A tryptophan stands in a loop of the putative HTH-type transcriptional regulator YdzF, offering its broad ring to a partner. What should a 92-residue minibinder set against it and the surrounding surface?

Target sequence: MRGLAEPQCPVDTAMGVLSGRWKGSILWRLHENGAMRPGELRREISGVSEAVLLRQLAELVDDGLVVRTDHGTWPLHVSYEISEYGATAGPLVEQLCAWGRAHQARIG

Starting binder: SELRKKLEKMSLKELFELVDKKMKEADEVIKELEKRVSDKEIVEWFQDKKWDLADNVVHARRLGPKGREFLILIIMFVYFLIERGKEVLKNQ

The predicted pose of the binder on its target:
């Protein structure tokens, strides 16, 4: 599992899994909205490039936090959704978002 | 189709080089659509399809040789997307 090293602080482990400028935002949107296509995610997450978004989605899938589904329909419809394991991080991401909003308001 | 027959003769390396080239061409067509087409739903349709195709290229690359047939289908759709976008621009 990426970012894990033997006996380190659990906070360091969690930060390692969520490291990546956009991973928190991706998880939050999937947690709130359910399954989403890559283009829908792009519209919800301003400022992310195609290459970065798709790379970070692949990393979240590799870490077991997100599931990619190929629907097998033309024209190659795919969607991403939070996994059962990834959903256990939902409350954490929600709290991070709330803290981030408060911090943004403070620094104005 | 004639395009499919041509793609079936190409190496995997050549197919990835081709898809990268055509995806850049698709981006340029979409930039023109963003400038010239007022109907936002039409532009978003092309943007979303391009994002789906880019996602599929990432996954075809991870599959390596097993993804060759999938990559051929992706390329055919990129050609279709480009042609369709140019047709929309011609009608503006």
């Amino acid at each position: 599992m990426r970012g894990l090293a033997e006996p380190q602080c659990p906070v360091d482990t969690a930060m390692g899994v969520l490291s990546g400028r956009w991973k928190g935002s991706i998880l939050w949107r999937l947690h709130e909205n359910g399954a989403m296509r890559p283009g829908e995610l792009r519209r919800e997450i301003s400022g992310v490039s195609e290459a970065v978004l798709l790379r970070q989605l692949a990393e979240l899938v590799d870490d077991g936090l997100v599931v990619r589904t190929d629907h097998g329909t033309w024209p190659l419809h795919v969607s991403y959704e939070i996994s059962e394991y990834g959903a256990t991080a939902g409350p954490l991401v929600e709290q991070l978002c709330a803290w981030g909003r408060a911090h943004q308001a403070r620094i104005g | 189709s004639e395009l499919r027959k041509k793609l079936e003769k190409m190496s995997l390396k050549e197919l990835f080089e081709l898809v990268d080239k055509k995806m850049k061409e698709a981006d340029e067509v979409i930039k023109e659509l963003e400038k010239r087409v007022s109907d936002k739903e039409i532009v978003e349709w092309f943007q979303d399809k391009k994002w789906d195709l880019a996602d599929n290229v990432v996954h075809a690359r991870r599959l390596g040789p097993k993804g060759r047939e999938f990559l051929i289908l992706i390329i055919m759709f990129v050609y279709f997307l480009i042609e369709r976008g140019k047709e929309v621009l011609k009608n503006q």

That tryptophan is the target's Trp74, followed in the loop by Pro75 and Leu76. The site also includes nonpolar Pro38 and Leu54, several arginines, and acidic Glu50 and Asp62. The binder's third helix makes most of the contacts, while its fourth meets the loop.

All structures and binding outcomes here are computed estimates, and none has been measured. Each mutant is made from the best design so far and compared with it, and only improvements are carried forward.

## Mutant 1

Problem: Is N56D+H59F expected to increase affinity for the target?

Solution: No; a large decrease is expected. The binder's Asn56 and His59 both hydrogen-bond to target Arg68, and the mutant cannot be placed reliably. Phenylalanine cannot replace histidine's hydrogen bond, though either substitution could be responsible.

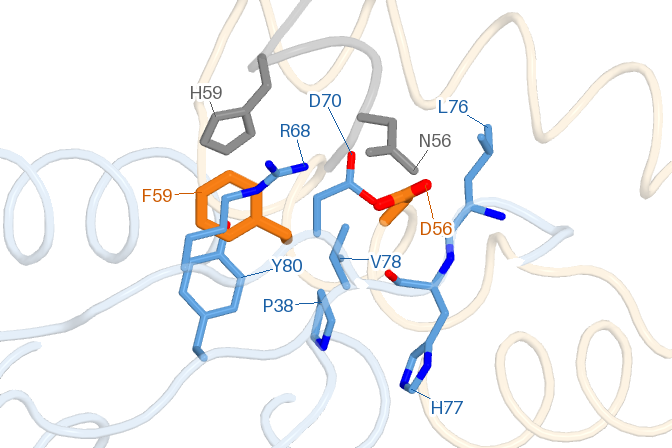
N56D+H59F is overlaid on the earlier pose, with old side chains gray, new ones orange, and target residues, including Arg68 and Leu76, blue. Only one of the repeated predictions is pictured each time, with dashes for its possible hydrogen bonds; the discussion ignores those that don't recur across predictions.

## Mutant 2

Problem: Can you tell whether D55W damages the interface?

Solution: Yes, predicted binding suffers badly. Binder Asp55 nestles against the target's Pro38, Leu54, Val78 and Tyr80 and forms a salt bridge with Arg68. Tryptophan yields no dependable arrangement, probably because it is too bulky here.

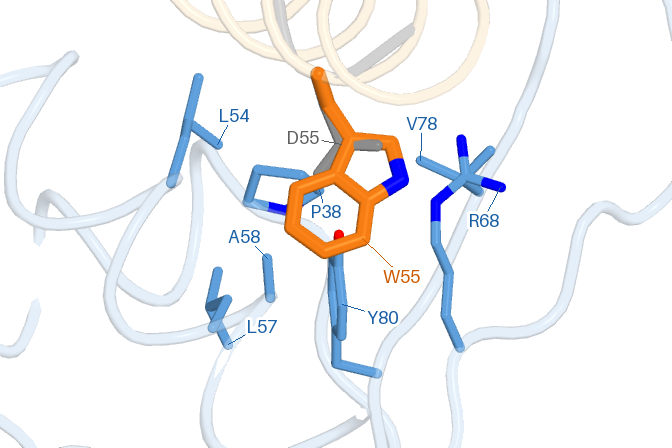
D55W is overlaid on the earlier pose beside target Pro38, Arg68 and Tyr80.

## Mutant 3

Problem: Does D55E+F77M reduce affinity?

Solution: Yes, predicted affinity falls sharply, and the binder's placement becomes uncertain. The longer glutamate may crowd Asp55's niche despite keeping its charge, while methionine removes the binder ring that rests on target Trp74 and Pro75. We cannot separate these effects.

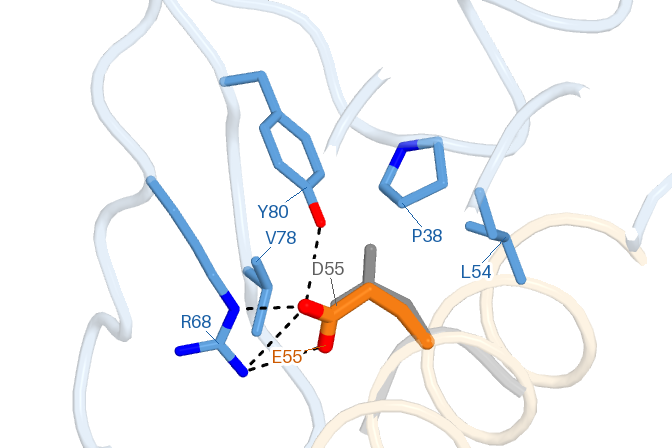
D55E appears with target Pro38, Arg68 and Tyr80.

## Mutant 4

Problem: Should we expect L53R to strengthen binding?

Solution: No; much weaker binding is expected. Binder Leu53 only grazes target Leu76, yet the mutant has no trustworthy pose. So slight a contact explains little; perhaps leucine supports the binder's own helical packing.

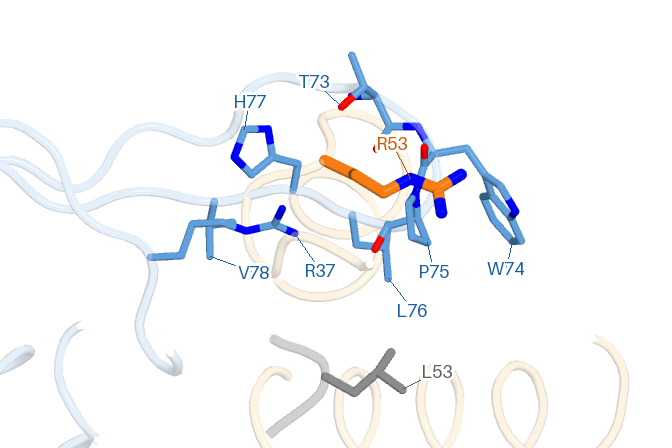
L53R is superimposed on the earlier pose near target Pro75 and Leu76.

## Mutant 5

Problem: Would you say W51V+I82D harms the interface?

Solution: Yes, modelled binding suffers greatly, and no clear complex emerges. Binder Trp51 spreads across the target's Pro38, Gly39, Arg42, Glu50, Leu53 and Leu54, more surface than valine could cover. Binder Ile82 has no lasting target contact, but a charge there might unsettle the fold.

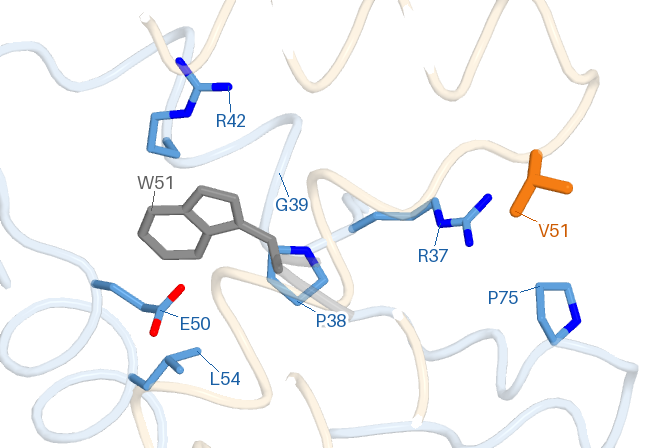
W51V is overlaid on the earlier pose against target Pro38, Arg42 and Leu54.

## Mutant 6

Problem: Does K49V lower affinity?

Solution: No, it raises predicted affinity. Binder Lys49 touches target Pro75 but brings a positive charge close to target Arg37. Valine keeps the proline contact and presumably relieves the repulsion, and binder Asp48 now leans on Arg37. We carry K49V forward.

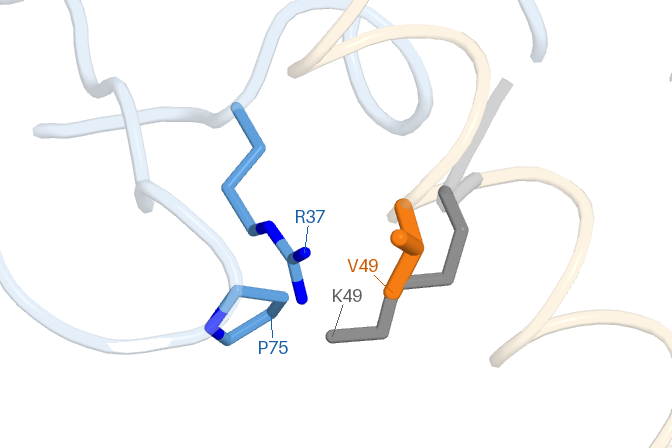
K49V is shown with target Arg37 and Pro75.

## Mutant 7

Problem: Is A54R expected to increase affinity?

Solution: No; a decrease is expected. Binder Ala54 touches target Glu50, and arginine keeps that contact while adding a salt bridge. The contacts do not explain the loss, which reminds us that an extra charge pair need not help.

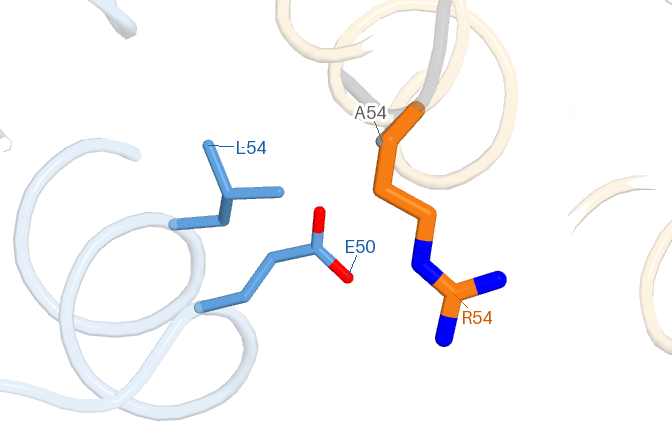
A54R appears beside target Glu50 and Leu54.

## Mutant 8

Problem: Can you tell whether E44Q+F80K damages the interface?

Solution: No, binding is predicted to hold. Binder Gln44 rests against target Arg43, which glutamate only brushes. Binder Lys80 takes over phenylalanine's contact with target Trp74, suggesting that this contact needs no aromatic ring. Neither substitution is kept.

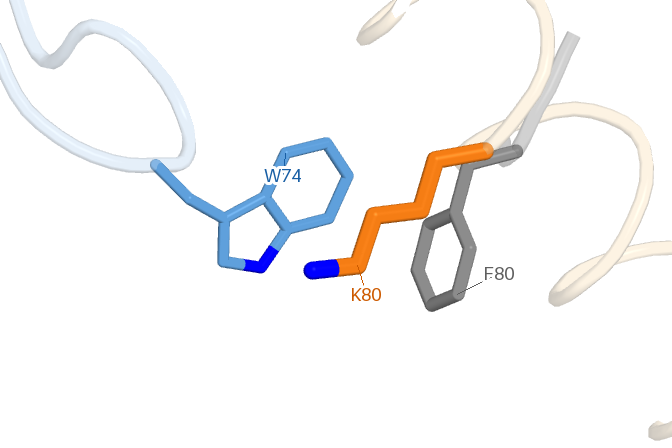
F80K is shown against target Trp74.

## Mutant 9

Problem: Does F77W reduce affinity?

Solution: No, computed affinity stays about the same. Binder Phe77 lies against target Trp74 and Leu76 in the best design so far, and the larger ring finds only those same partners.

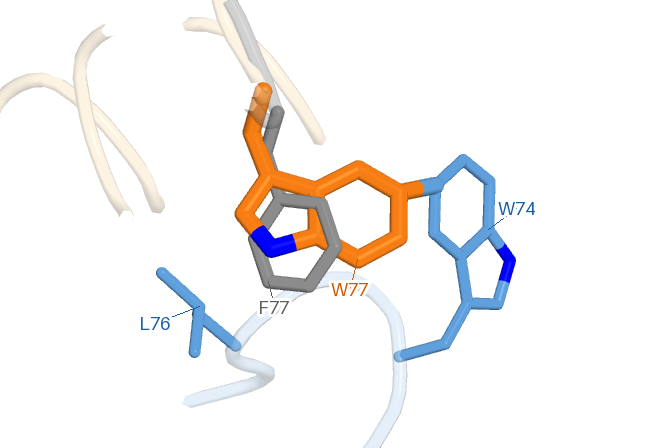
F77W appears with target Trp74 and Leu76.

## Mutant 10

Problem: Should L53E improve binding?

Solution: No; a steep decline is expected, with no reliable placement. Binder Leu53 merely skims target Pro75 and Leu76. Since both charges fare badly here, the likelier cause is the loss of a hydrophobic side chain.

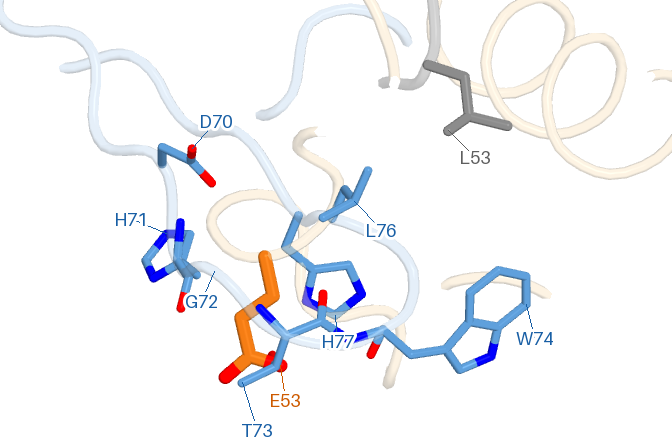
L53E is overlaid on the earlier pose near target Trp74 and Leu76.

## Mutant 11

Problem: Would you say D52F+D55W hurts the interface?

Solution: Yes, predicted binding suffers heavily. The binder's Asp52 and Asp55 form salt bridges with target Arg37 and Arg68, respectively, and both bridges vanish. The new phenylalanine meets target Leu76, and the tryptophan meets Leu54, Ala58, Arg68 and Tyr80. The binder shifts, perhaps to accommodate these rings, and its Asp48 loses the bridge to target Arg43.

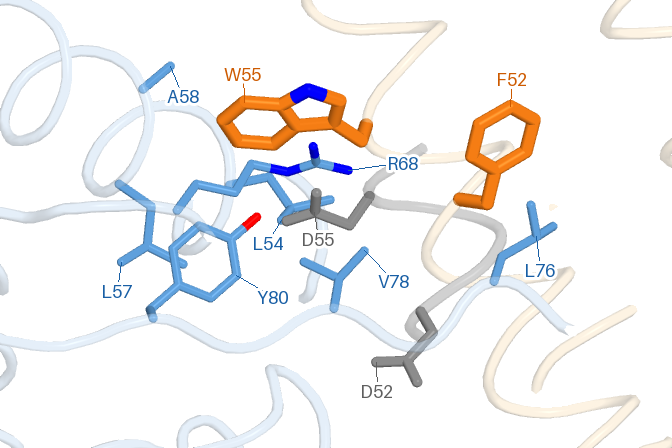
D52F+D55W is shown with target Leu54, Arg68, Leu76 and Tyr80.

## Mutant 12

Problem: Does D48K weaken binding?

Solution: Yes, it greatly reduces predicted affinity. Binder Asp48 pairs with target Arg43 and touches Arg37. Lysine leaves the pose unresolved, plausibly because those arginines repel it.

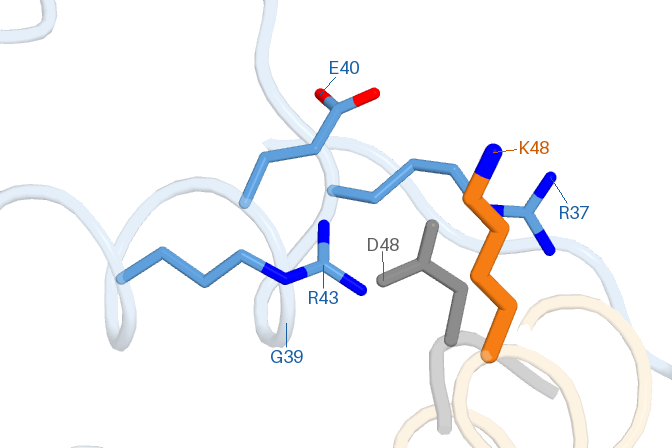
D48K appears near target Arg37 and Arg43.

## Mutant 13

Problem: Is D52L expected to raise affinity?

Solution: No; a large drop is expected. Binder Asp52 forms a salt bridge with target Arg37 and contacts His77. Leucine has a similar branched shape but gives no convincing complex, so the carboxylate probably matters.

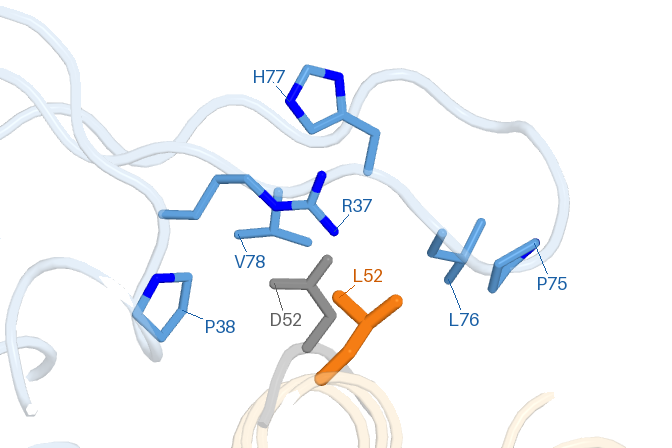
D52L is shown beside target Arg37, His77 and Val78.

## Mutant 14

Problem: Can you tell whether E44W+K50R damages the interface?

Solution: No, modelled binding holds. Binder Arg50 preserves lysine's salt bridge to target Glu50. At binder position 44, a faint contact with target Arg43 gives way to a tryptophan without a steady partner. This pair is set aside.

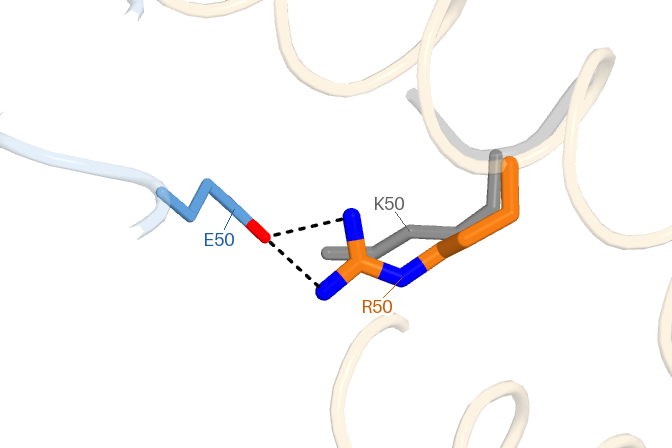
K50R appears opposite target Glu50.

## Mutant 15

Problem: Does F80E reduce affinity?

Solution: No, predicted affinity rises. Like phenylalanine, binder Glu80 touches target Trp74, and binder Arg84 now joins it, while binder Asp52 reaches target Val78. Glutamate may position Arg84, one helical turn away, in a way lysine would not. F80E is carried forward.

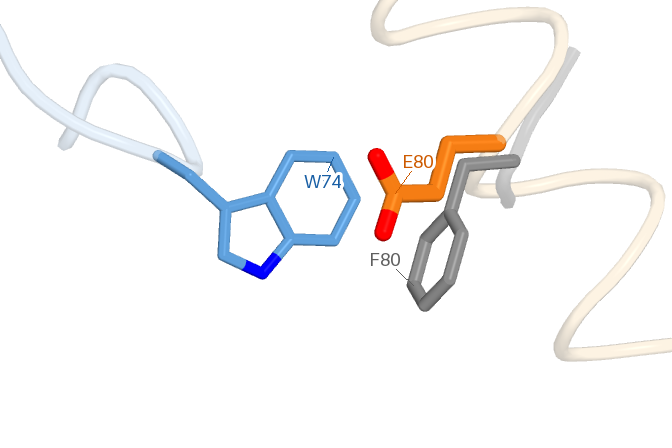
F80E is shown beside target Trp74.

## Mutant 16

Problem: Should we expect K50R+F77N to increase affinity?

Solution: Yes, an increase is expected. Binder Arg50 maintains the bridge to target Glu50. Binder Asn77 retains the contacts with target Trp74 and Leu76 and adds a hydrogen bond to Leu76's backbone, which phenylalanine's side chain cannot make. Binder Asp52 also gains a bond to target Val78's backbone. K50R's earlier neutral showing points toward asparagine, but neither is tested alone. We keep both.

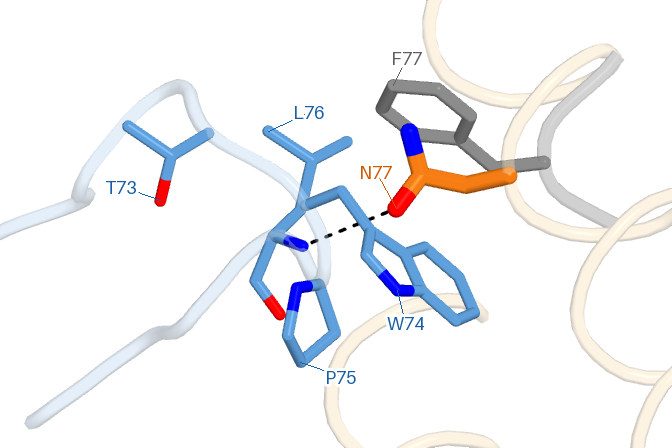
F77N appears with target Thr73, Trp74, Pro75 and Leu76.

## Mutant 17

Problem: Would you say R50M+L73H harms the interface?

Solution: Yes, computed binding suffers severely. Methionine gives up the salt bridge to target Glu50. Binder residue 73 trades target Leu76 for Thr73, and binder Asn77 loses its bond to Leu76's backbone. Either disruption could account for the decline.

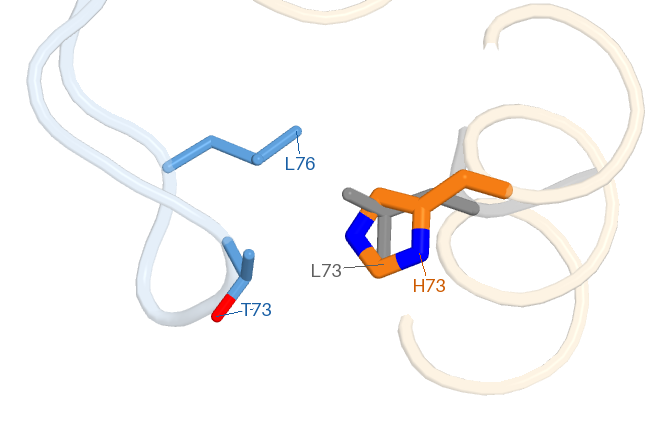
L73H is shown with target Thr73 and Leu76.

## Mutant 18

Problem: Does V49L+D55A lower affinity?

Solution: No, it raises predicted affinity. Binder Leu49 reaches target Trp74 as well as valine's partner, Pro75. Binder Ala55 still touches target Pro38 and Tyr80 but surrenders the salt bridge to Arg68 and the hydrogen bond to Tyr80. Those bonds are evidently dispensable here, perhaps because they scarcely repay the cost of burying a charge. Neither substitution earns sole credit, and both are kept.

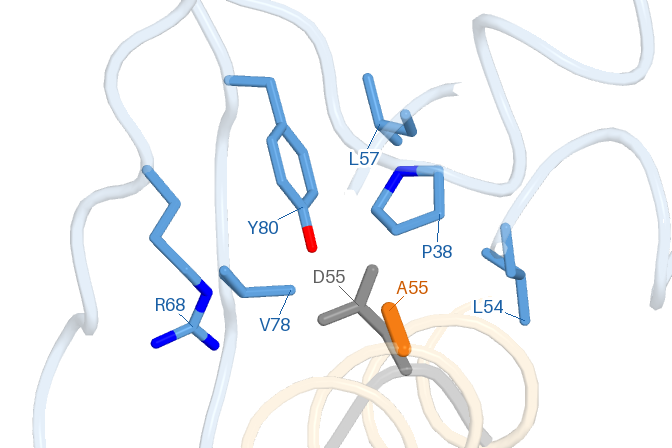
D55A appears among target Pro38, Arg68 and Tyr80.

## Mutant 19

Problem: Is R62F+I74V expected to increase affinity?

Solution: No; little change is expected. Binder Arg62's salt bridge to target Asp62 is replaced by a ring lying across Ala58, Glu59 and Asp62, possibly an even trade. Binder residue 74 hardly reaches target Leu76 in either form. Neither substitution is kept.

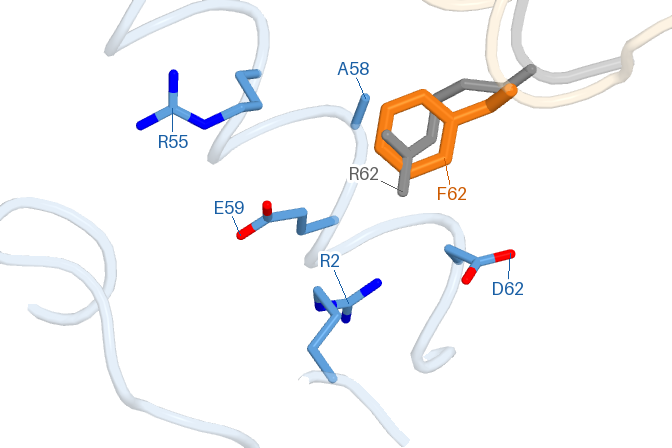
R62F is shown with target Ala58, Glu59 and Asp62.

## What the target wants

The best design overall is mutant 18, which differs from the start by K49L+K50R+D55A+F77N+F80E and is predicted to bind far better.

Final binder: SELRKKLEKMSLKELFELVDKKMKEADEVIKELEKRVSDKEIVEWFQDLRWDLAANVVHARRLGPKGREFLILIIMNVYELIERGKEVLKNQ

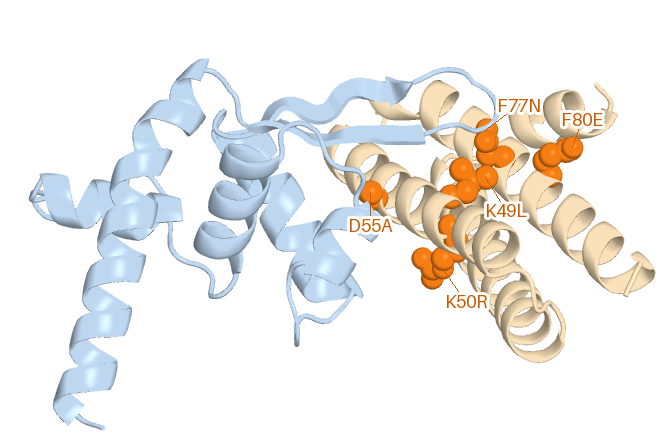
The final complex shows the target in pale blue and the binder in pale orange, with side chains that differ from the start as orange spheres.

On the binder's third helix, the predictions favor a broad aromatic at 51 surrounded by complementary charges: aspartates at 48 and 52 for target Arg43 and Arg37, and lysine or arginine at 50 for target Glu50. They also favor a nonpolar residue at 49, a small one at 55, and hydrogen-bonding side chains at 56 and 59 for target Arg68, although several of these preferences rest on paired substitutions.

On the fourth helix, the favored arrangement grips the target's tryptophan loop, with the binder's Leu73 providing nonpolar contact, Asn77 bonding to the backbone, and Glu80 and Arg84 meeting the ring. Binder positions 44 and 62 appear more forgiving. The predictions discourage positive charge at 48 or 49, arginine at 54, either charge at 53, a hydrophobic residue at 52, and extra bulk at 55.